The target is a bacterial protein containing an HxlR-type helix-turn-helix domain.

Target sequence: MGKNLPACPVETTLMLISDRWKVLIIRDLLDGTKRFGELKKSVGDISQKVLTANLRSMEECGLLTRKVFPEVPPRVEYTLTETGYSLKPVLDAMMEWGTAYKQKSSN

Its site is a mostly helical surface, with a hydrophobic patch bordered by charged side chains and short loops. The binder is a helical minibinder of 79 residues.

Starting binder: SNEENIAWLVQFIMALYEFVEEQIDDLNAQLRLLRFIKKMLREIGADAEEYGFPELPAIEELYRASERLYRRVERKAAQ

Folding the sequences together gives this model.
């Protein structure tokens, strides 16, 4: 896991978030801790199986943690780690670009 | 919604494409990043086509631009 890191932070980021689903999951978790159902709704047309696999993969890579609260029924939450949160500057820059482009296109 | 997420991803990929073109000096890194860009564009393009989303023309244009840049970088890397 991460044995041969690329030279630039963006490439390092993309090696860790290998598909469109992981990009969206990180985007949504930058807003804070989410439950599985909240992520499934916000990420969109993703099967429960695929979402579970992606979350497990991201947990194994150290991008997020899963926490189970002993309630009835149990509550499960996902939170970005420091490593996962370190992707924020990349996503913020892209959102700022996209916002400026969208406003310009609307005019 | 699925269309809103695809629109967001298009903006993300456009920014990434521009970053690769303008800021990445390592040719092999450029090739790897462009492969990722093309892969993501194929996947969201298939969805946009299936569901008739208005983002499809922009996705197709960005894919063609990414392919052209990929070929140019590939030639430089072969020198």
């Amino acid at each position: 896991m991460g044995k041969n890191l690329p030279a630039c932070p963006v490439e390092t980021t993309l090696m860790l978030i290998s598909d469109r689903w992981k990009v969206l999951i990180i985007r949504d978790l930058l807003d804070g801790t989410k439950r599985f159902g909240e992520l499934k709704k916000s990420v969109g047309d993703i099967s429960q199986k695929v979402l579970t696999a992606n979350l497990r993969s991201m947990e194994e890579c150290g991008l997020l943690t899963r926490k189970v609260f002993p309630e009835v029924p149990p509550r499960v939450e996902y939170t970005l780690t420091e490593t996962g949160y370190s992707l924020k500057p990349v996503l913020d820059a892209m959102m700022e670009w996209g916002t400026a482009y969208k406003q310009k296109s609307s005019n | 919604s699925n269309e809103e997420n695809i629109a967001w991803l298009v903006q993300f990929i456009m920014a990434l494409y521009e970053f690769v073109e303008e800021q990445i000096d390592d040719l092999n890194a450029q090739l790897r990043l462009l492969r990722f860009i093309k892969k993501m564009l194929r996947e969201i393009g298939a969805d946009a086509e299936e569901y008739g989303f208005p983002e499809l023309p922009a996705i197709e244009e960005l894919y063609r631009a990414s392919e052209r840049l990929y070929r140019r970088v590939e030639r430089k890397a072969a020198q």

Binder helix 1 lies against target V23, L24, M94 and M95, while helix 2 meets target E11, L14 and R20. All structures and outcomes here are computed rather than measured, with each effect judged by comparing predicted interfaces. Each step edits the parent sequence, meaning the best binder so far, and is compared with it.

## Step 1: position 51

Problem: True or false: the Y51->T variant is predicted to bind less tightly than the parent sequence.

Solution: True, far less tightly. Binder Y51, in helix 2, only grazes target D45, yet with threonine no reliable complex emerges. So slight a contact does not explain the size of the loss.

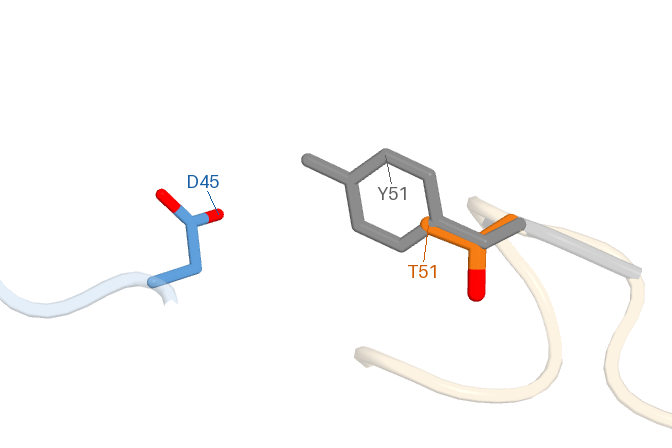
Y51->T overlaid on the parent pose, with the old side chain gray, the new one orange and target D45 blue. In every panel, a dashed line is a polar contact in that particular model; the text goes by what most predictions agree on, which may be fewer bonds.

## Step 2: position 8

Problem: Say whether W8->L raises predicted binding.

Solution: It doesn't; it lowers it sharply. Binder W8, in helix 1, rests against target V23, L24, R27 and M95, and the leucine variant cannot be placed with confidence. Leucine is probably too small to span the surface that the indole ring covers.

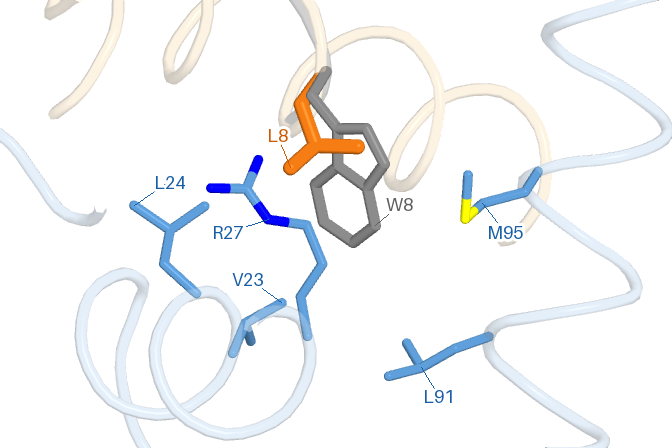
W8->L overlaid on the parent pose, with target V23, L24, R27 and M95.

## Step 3: position 16

Problem: Is this binder improved by L16->F?

Solution: It appears not; predicted binding worsens greatly. Binder L16, in helix 1, sits against target L14 and M94, while phenylalanine leaves the docking uncertain. Both side chains are hydrophobic, which suggests that shape matters here.

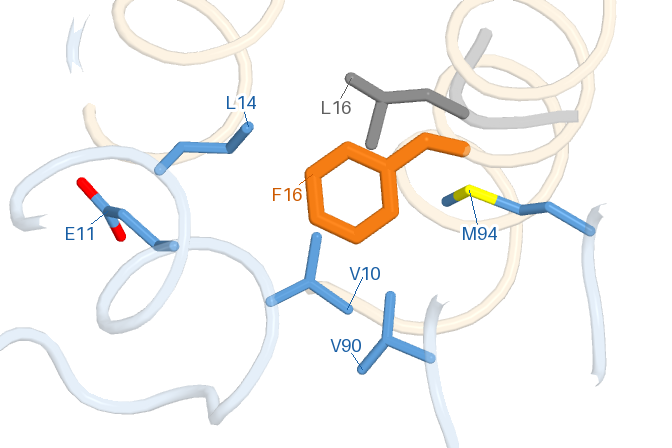
L16->F overlaid on the parent pose, with target V10, L14 and M94.

## Step 4: position 51

Problem: Classify the effect of Y51->L on computed affinity: enhancing, neutral or detrimental?

Solution: Strongly detrimental. Tyrosine's glancing contact with target D45 gives way to a complex with no dependable arrangement. Leucine is larger and greasier than threonine but fares similarly, so hydrophobic bulk alone seems no substitute for tyrosine.

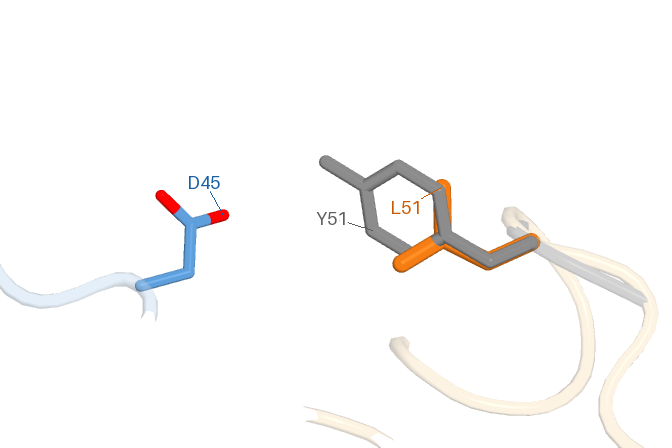
Y51->L overlaid on the parent pose, with target D45.

## Step 5: position 2

Problem: Would N2->L be a gain or a loss for modelled binding?

Solution: A large loss. At the start of helix 1, binder N2 touches target G44 and D45 and hydrogen-bonds to the latter's backbone. Leucine's side chain cannot form such a bond, which may be why the variant has no settled position.

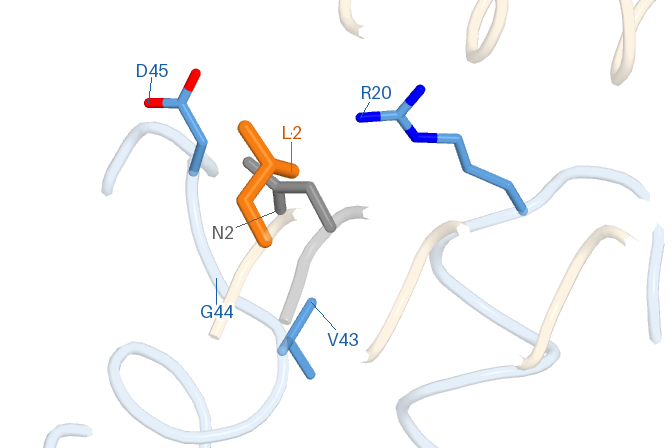
N2->L with target V43, G44 and D45.

## Step 6: position 11

Problem: Tighter or looser predicted binding after Q11->D?

Solution: Much looser. Binder Q11, in helix 1, has no consistent target contact, yet the aspartate variant lacks a credible docking. The contacts offer no explanation, though aspartate's charge or its poor fit within helices could contribute.

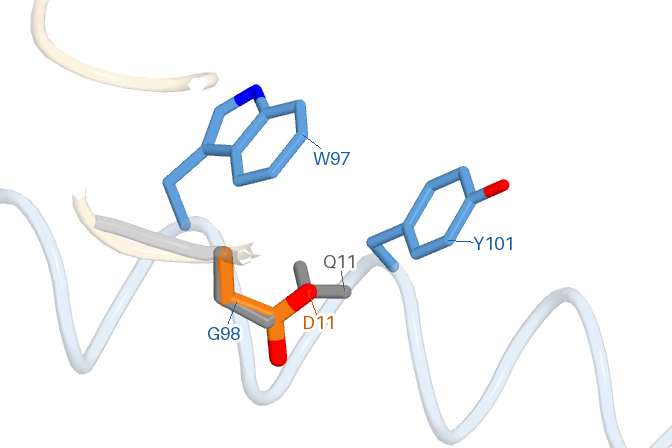
Q11->D overlaid on the parent pose, with target W97, G98 and Y101.

## Step 7: position 36

Problem: True or false: the F36->R variant is predicted to bind less tightly than the parent sequence.

Solution: False; it is predicted to bind far more tightly. Binder F36, in helix 2, leans on target L14. Arginine instead lies against target M15 and S18 and hydrogen-bonds to the backbone of both. Elsewhere, binder F12, F19 and M40 gain contacts with target I17, L14 and S18 respectively, while binder L9 loses target V23.

Backbone carbonyls are often free where a helix ends, as the target's does here, so a long hydrogen-bond donor plausibly anchors this edge of the interface. The edit is carried forward into the parent sequence.

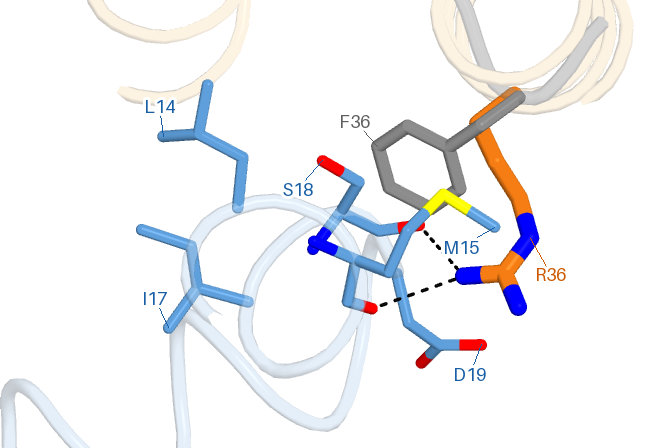
F36->R with target L14, M15 and S18.

## Step 8: position 16

Problem: Say whether L16->M raises expected binding.

Solution: It doesn't; it lowers it greatly. Leucine contacts target L14 and M94, whereas methionine yields no trustworthy complex. With both a flexible chain and an aromatic ring disfavored, this spot seems to prefer leucine's compact, branched shape.

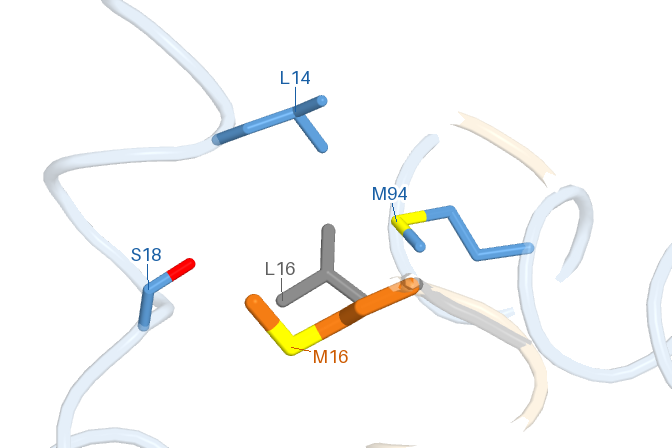
L16->M overlaid on the parent pose, with target L14, S18 and M94.

## Step 9: position 33

Problem: Is this binder improved by L33->D?

Solution: It appears not; modelled binding is far worse. Binder L33, in helix 2, nestles against target E11, L14 and M15, and aspartate leaves the placement unresolved. It probably sacrifices hydrophobic contact while bringing a negative charge near target E11.

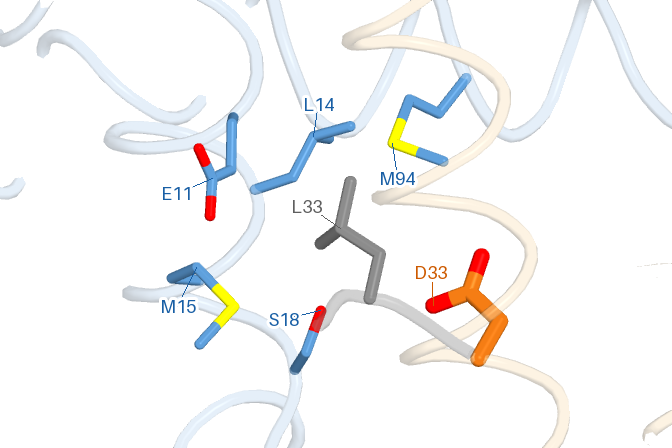
L33->D overlaid on the parent pose, with target E11, L14 and M15.

## Step 10: position 5

Problem: Is the effect of N5->D on predicted affinity enhancing, neutral or detrimental?

Solution: Severely detrimental. Binder N5, in helix 1, touches target L24 and hydrogen-bonds to target R27 and the backbone of target S42 and V43. Aspartate keeps the leucine contact and forms a salt bridge with the arginine, but loses the backbone bonds. Binder D47 also comes near the like-charged target D45. Binder N2 and L33 lose target G44 and M15 respectively, while binder Q11 gains target M95.

Asparagine's amide can donate hydrogen bonds and a carboxylate cannot, so the backbone bonds may be worth more than the salt bridge.

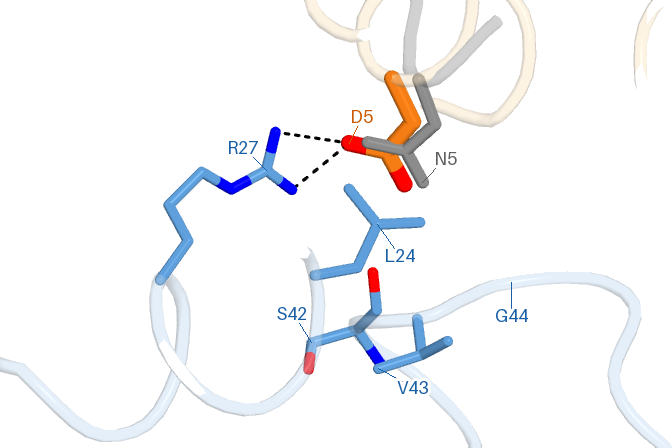
N5->D with target L24, R27, S42 and V43.

## Step 11: position 47

Problem: Would D47->W be a gain or a loss for computed binding?

Solution: A heavy loss. Binder D47, in helix 2, forms a salt bridge with target R20, and with tryptophan no clear binding mode emerges. A bulky neutral ring apparently cannot replace that charge pairing.

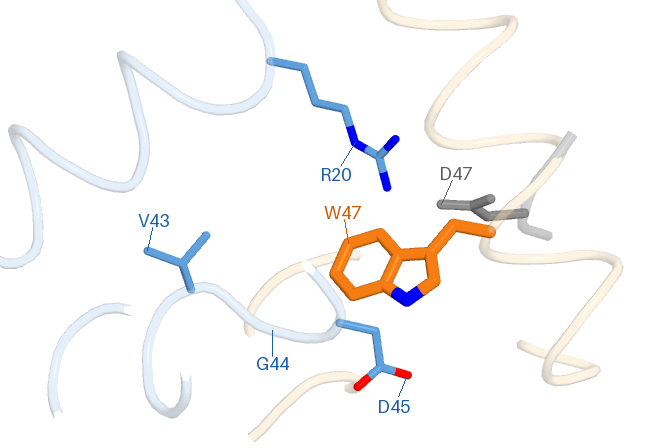
D47->W with target R20, V43 and D45.

## Step 12: position 23

Problem: Tighter or looser modelled binding after Q23->L?

Solution: Far looser. Binder Q23, in helix 1, lies against target W97, while the leucine variant's position is uncertain. Leucine could in principle also sit against an aromatic ring, so this contact leaves the result unexplained.

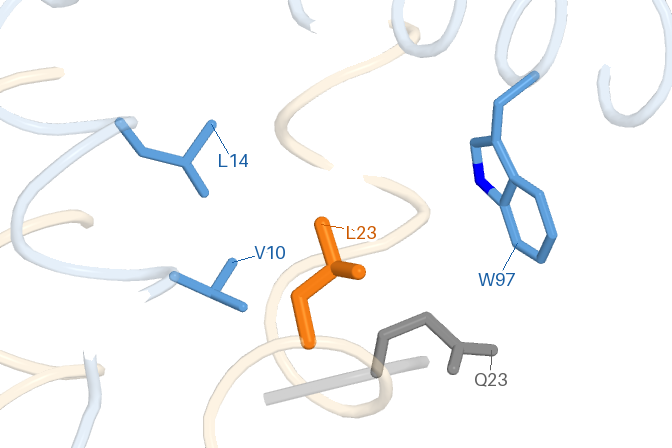
Q23->L overlaid on the parent pose, with target V10, L14 and W97.

## Step 13: position 5

Problem: True or false: the N5->Y variant is expected to bind less tightly than the parent sequence.

Solution: True, by a wide margin. Asparagine links target R27 with the backbone of target S42 and V43, whereas tyrosine gives no reliable docking. Its ring is probably too large to reproduce that network, which aspartate also breaks.

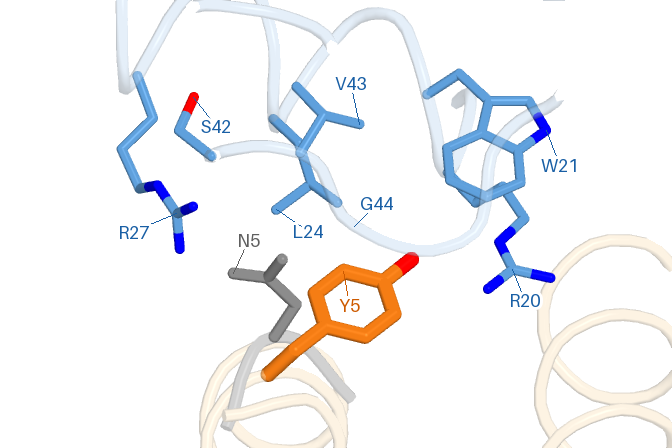
N5->Y overlaid on the parent pose, with target L24, R27, S42 and V43.

## Step 14: position 40

Problem: Say whether M40->Q raises predicted binding.

Solution: It doesn't; it lowers it steeply. Binder M40, in helix 2, runs along target S18, D19 and R20, and the glutamine variant is not placed convincingly. The two side chains are similar in length, so methionine's nonpolar character may matter even beside polar target residues.

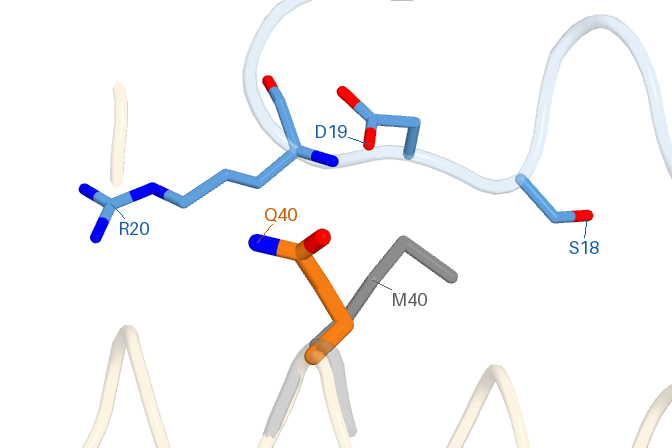
M40->Q overlaid on the parent pose, with target S18, D19 and R20.

## Step 15: position 33

Problem: Is this binder improved by L33->F?

Solution: It appears not; computed binding is much worse. Leucine's fit against target E11, L14 and M15 gives way to an ill-defined complex. Taken with the aspartate result, this suggests a need for both hydrophobicity and moderate size.

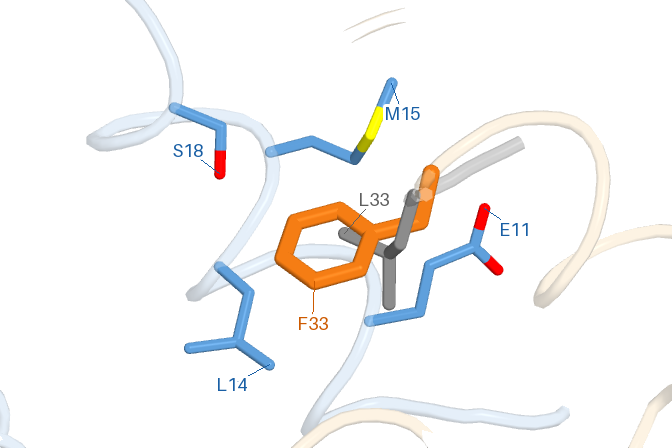
L33->F overlaid on the parent pose, with target E11, L14 and M15.

## Step 16: position 51

Problem: Classify the effect of Y51->H on modelled affinity: enhancing, neutral or detrimental?

Solution: Highly detrimental. In the current parent sequence, binder Y51 hydrogen-bonds to target D45, while histidine leaves the docking in doubt. Histidine, threonine and leucine all lack tyrosine's reach, a possible common cause, although the bond is absent from the starting design.

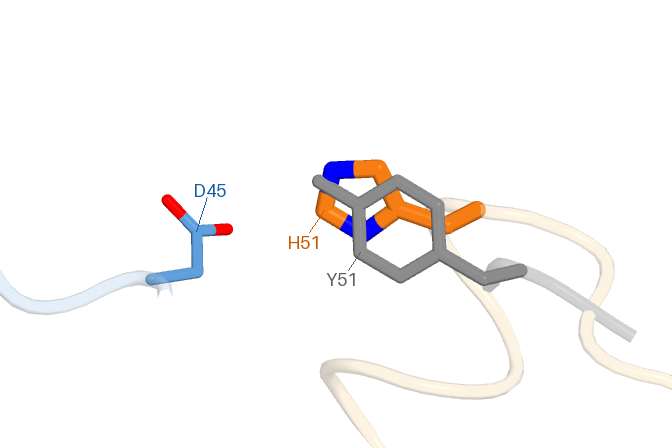
Y51->H overlaid on the parent pose, with target D45.

## Step 17: position 12

Problem: Would F12->L be a gain or a loss for predicted binding?

Solution: Neither one; it is about the same. Binder F12, in helix 1, contacts target I17, V23, L91 and M95, of which leucine retains V23 and M95. Binder F19 gains target M94, and binder L16 loses target L14. A smaller hydrophobic residue seems adequate here, but the parent sequence keeps F12.

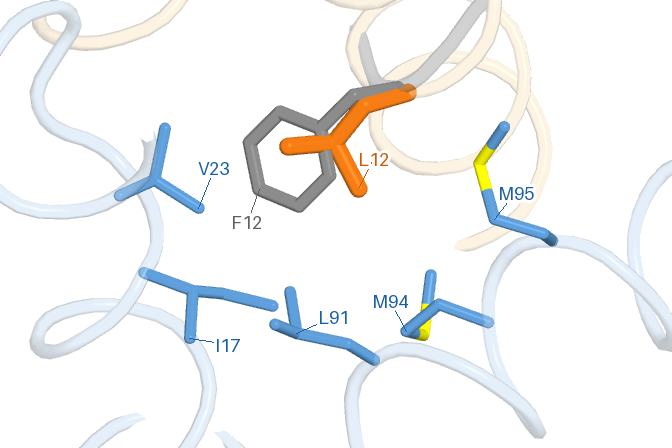
F12->L with target I17, V23, L91 and M95.

## Step 18: position 15

Problem: Tighter or looser computed binding after A15->G?

Solution: Tighter. Binder A15, in helix 1, only brushes target M94 and W97, and glycine lightly touches these and target G98. The larger change is a turn away, where binder Q11 now rests on target M95 and hydrogen-bonds to its backbone and to target T99. Binder F12 loses target L91.

Glycine usually costs helix stability, but removing the methyl group may let the helices settle closer together. The edit is carried forward into the parent sequence.

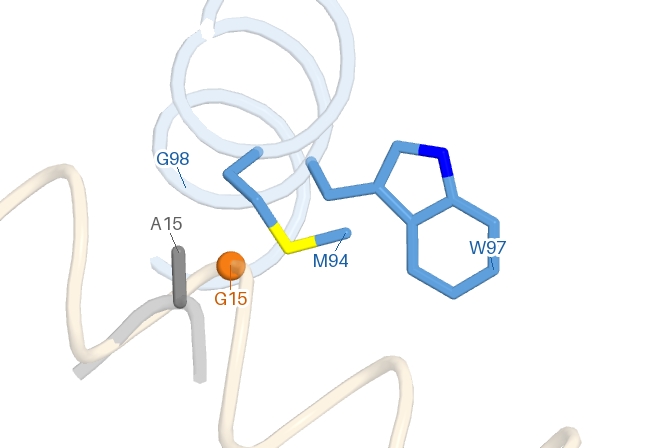
A15->G with target M94, W97 and G98.

## Step 19: position 11

Problem: True or false: the Q11->P variant is predicted to bind less tightly than the parent sequence.

Solution: True, much less tightly. Binder Q11 now contacts target M95 and G98, with hydrogen bonds to target T99 and the M95 backbone. The proline variant has no dependable placement. Proline cannot supply those bonds and, like aspartate, suits the middle of a helix poorly, so both effects may contribute.

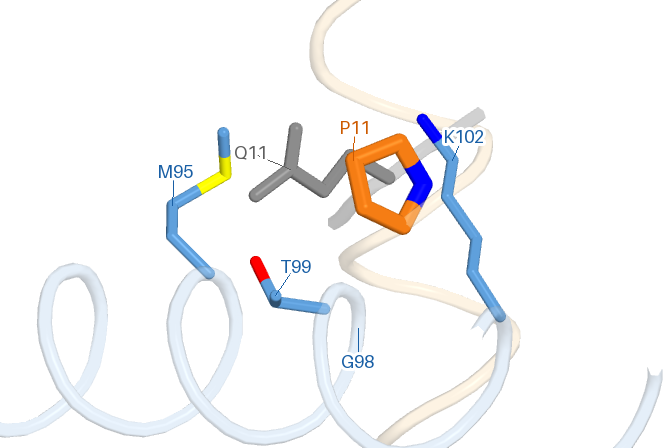
Q11->P overlaid on the parent pose, with target M95, G98 and T99.

## What the target wants

The best design overall carries F36->R/A15->G. It is predicted to bind far better than the start, with a confidently modelled interface.

Final binder: SNEENIAWLVQFIMGLYEFVEEQIDDLNAQLRLLRRIKKMLREIGADAEEYGFPELPAIEELYRASERLYRRVERKAAQ

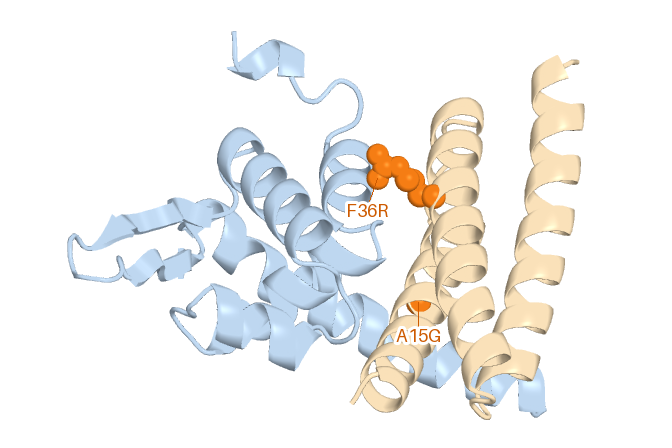
The whole final complex, with the target pale blue, the binder pale orange and the F36->R/A15->G positions as orange spheres.

The predictions favor a hydrophobic center with closely matched shapes: binder W8 against target V23, L24 and M95, binder L16 and L33 around target L14, and binder M40 along target S18 to R20. Binder position 12 accepts either phenylalanine or leucine. At binder position 15, glycine is preferred to alanine, apparently helping binder Q11 reach target M95 and T99.

Around that center, they favor side chains that hydrogen-bond to the target backbone, namely binder N2, N5, Q11 and R36, along with an acidic binder D47 facing target R20. Binder Q23 and Y51 also outrank their tested replacements, for less clear reasons.

The predictions argue against shrinking binder W8, reshaping its leucines at 16 and 33, making positions 33 or 40 polar, putting aspartate or proline at 11, or trading the backbone hydrogen bonds at 5 for a salt bridge.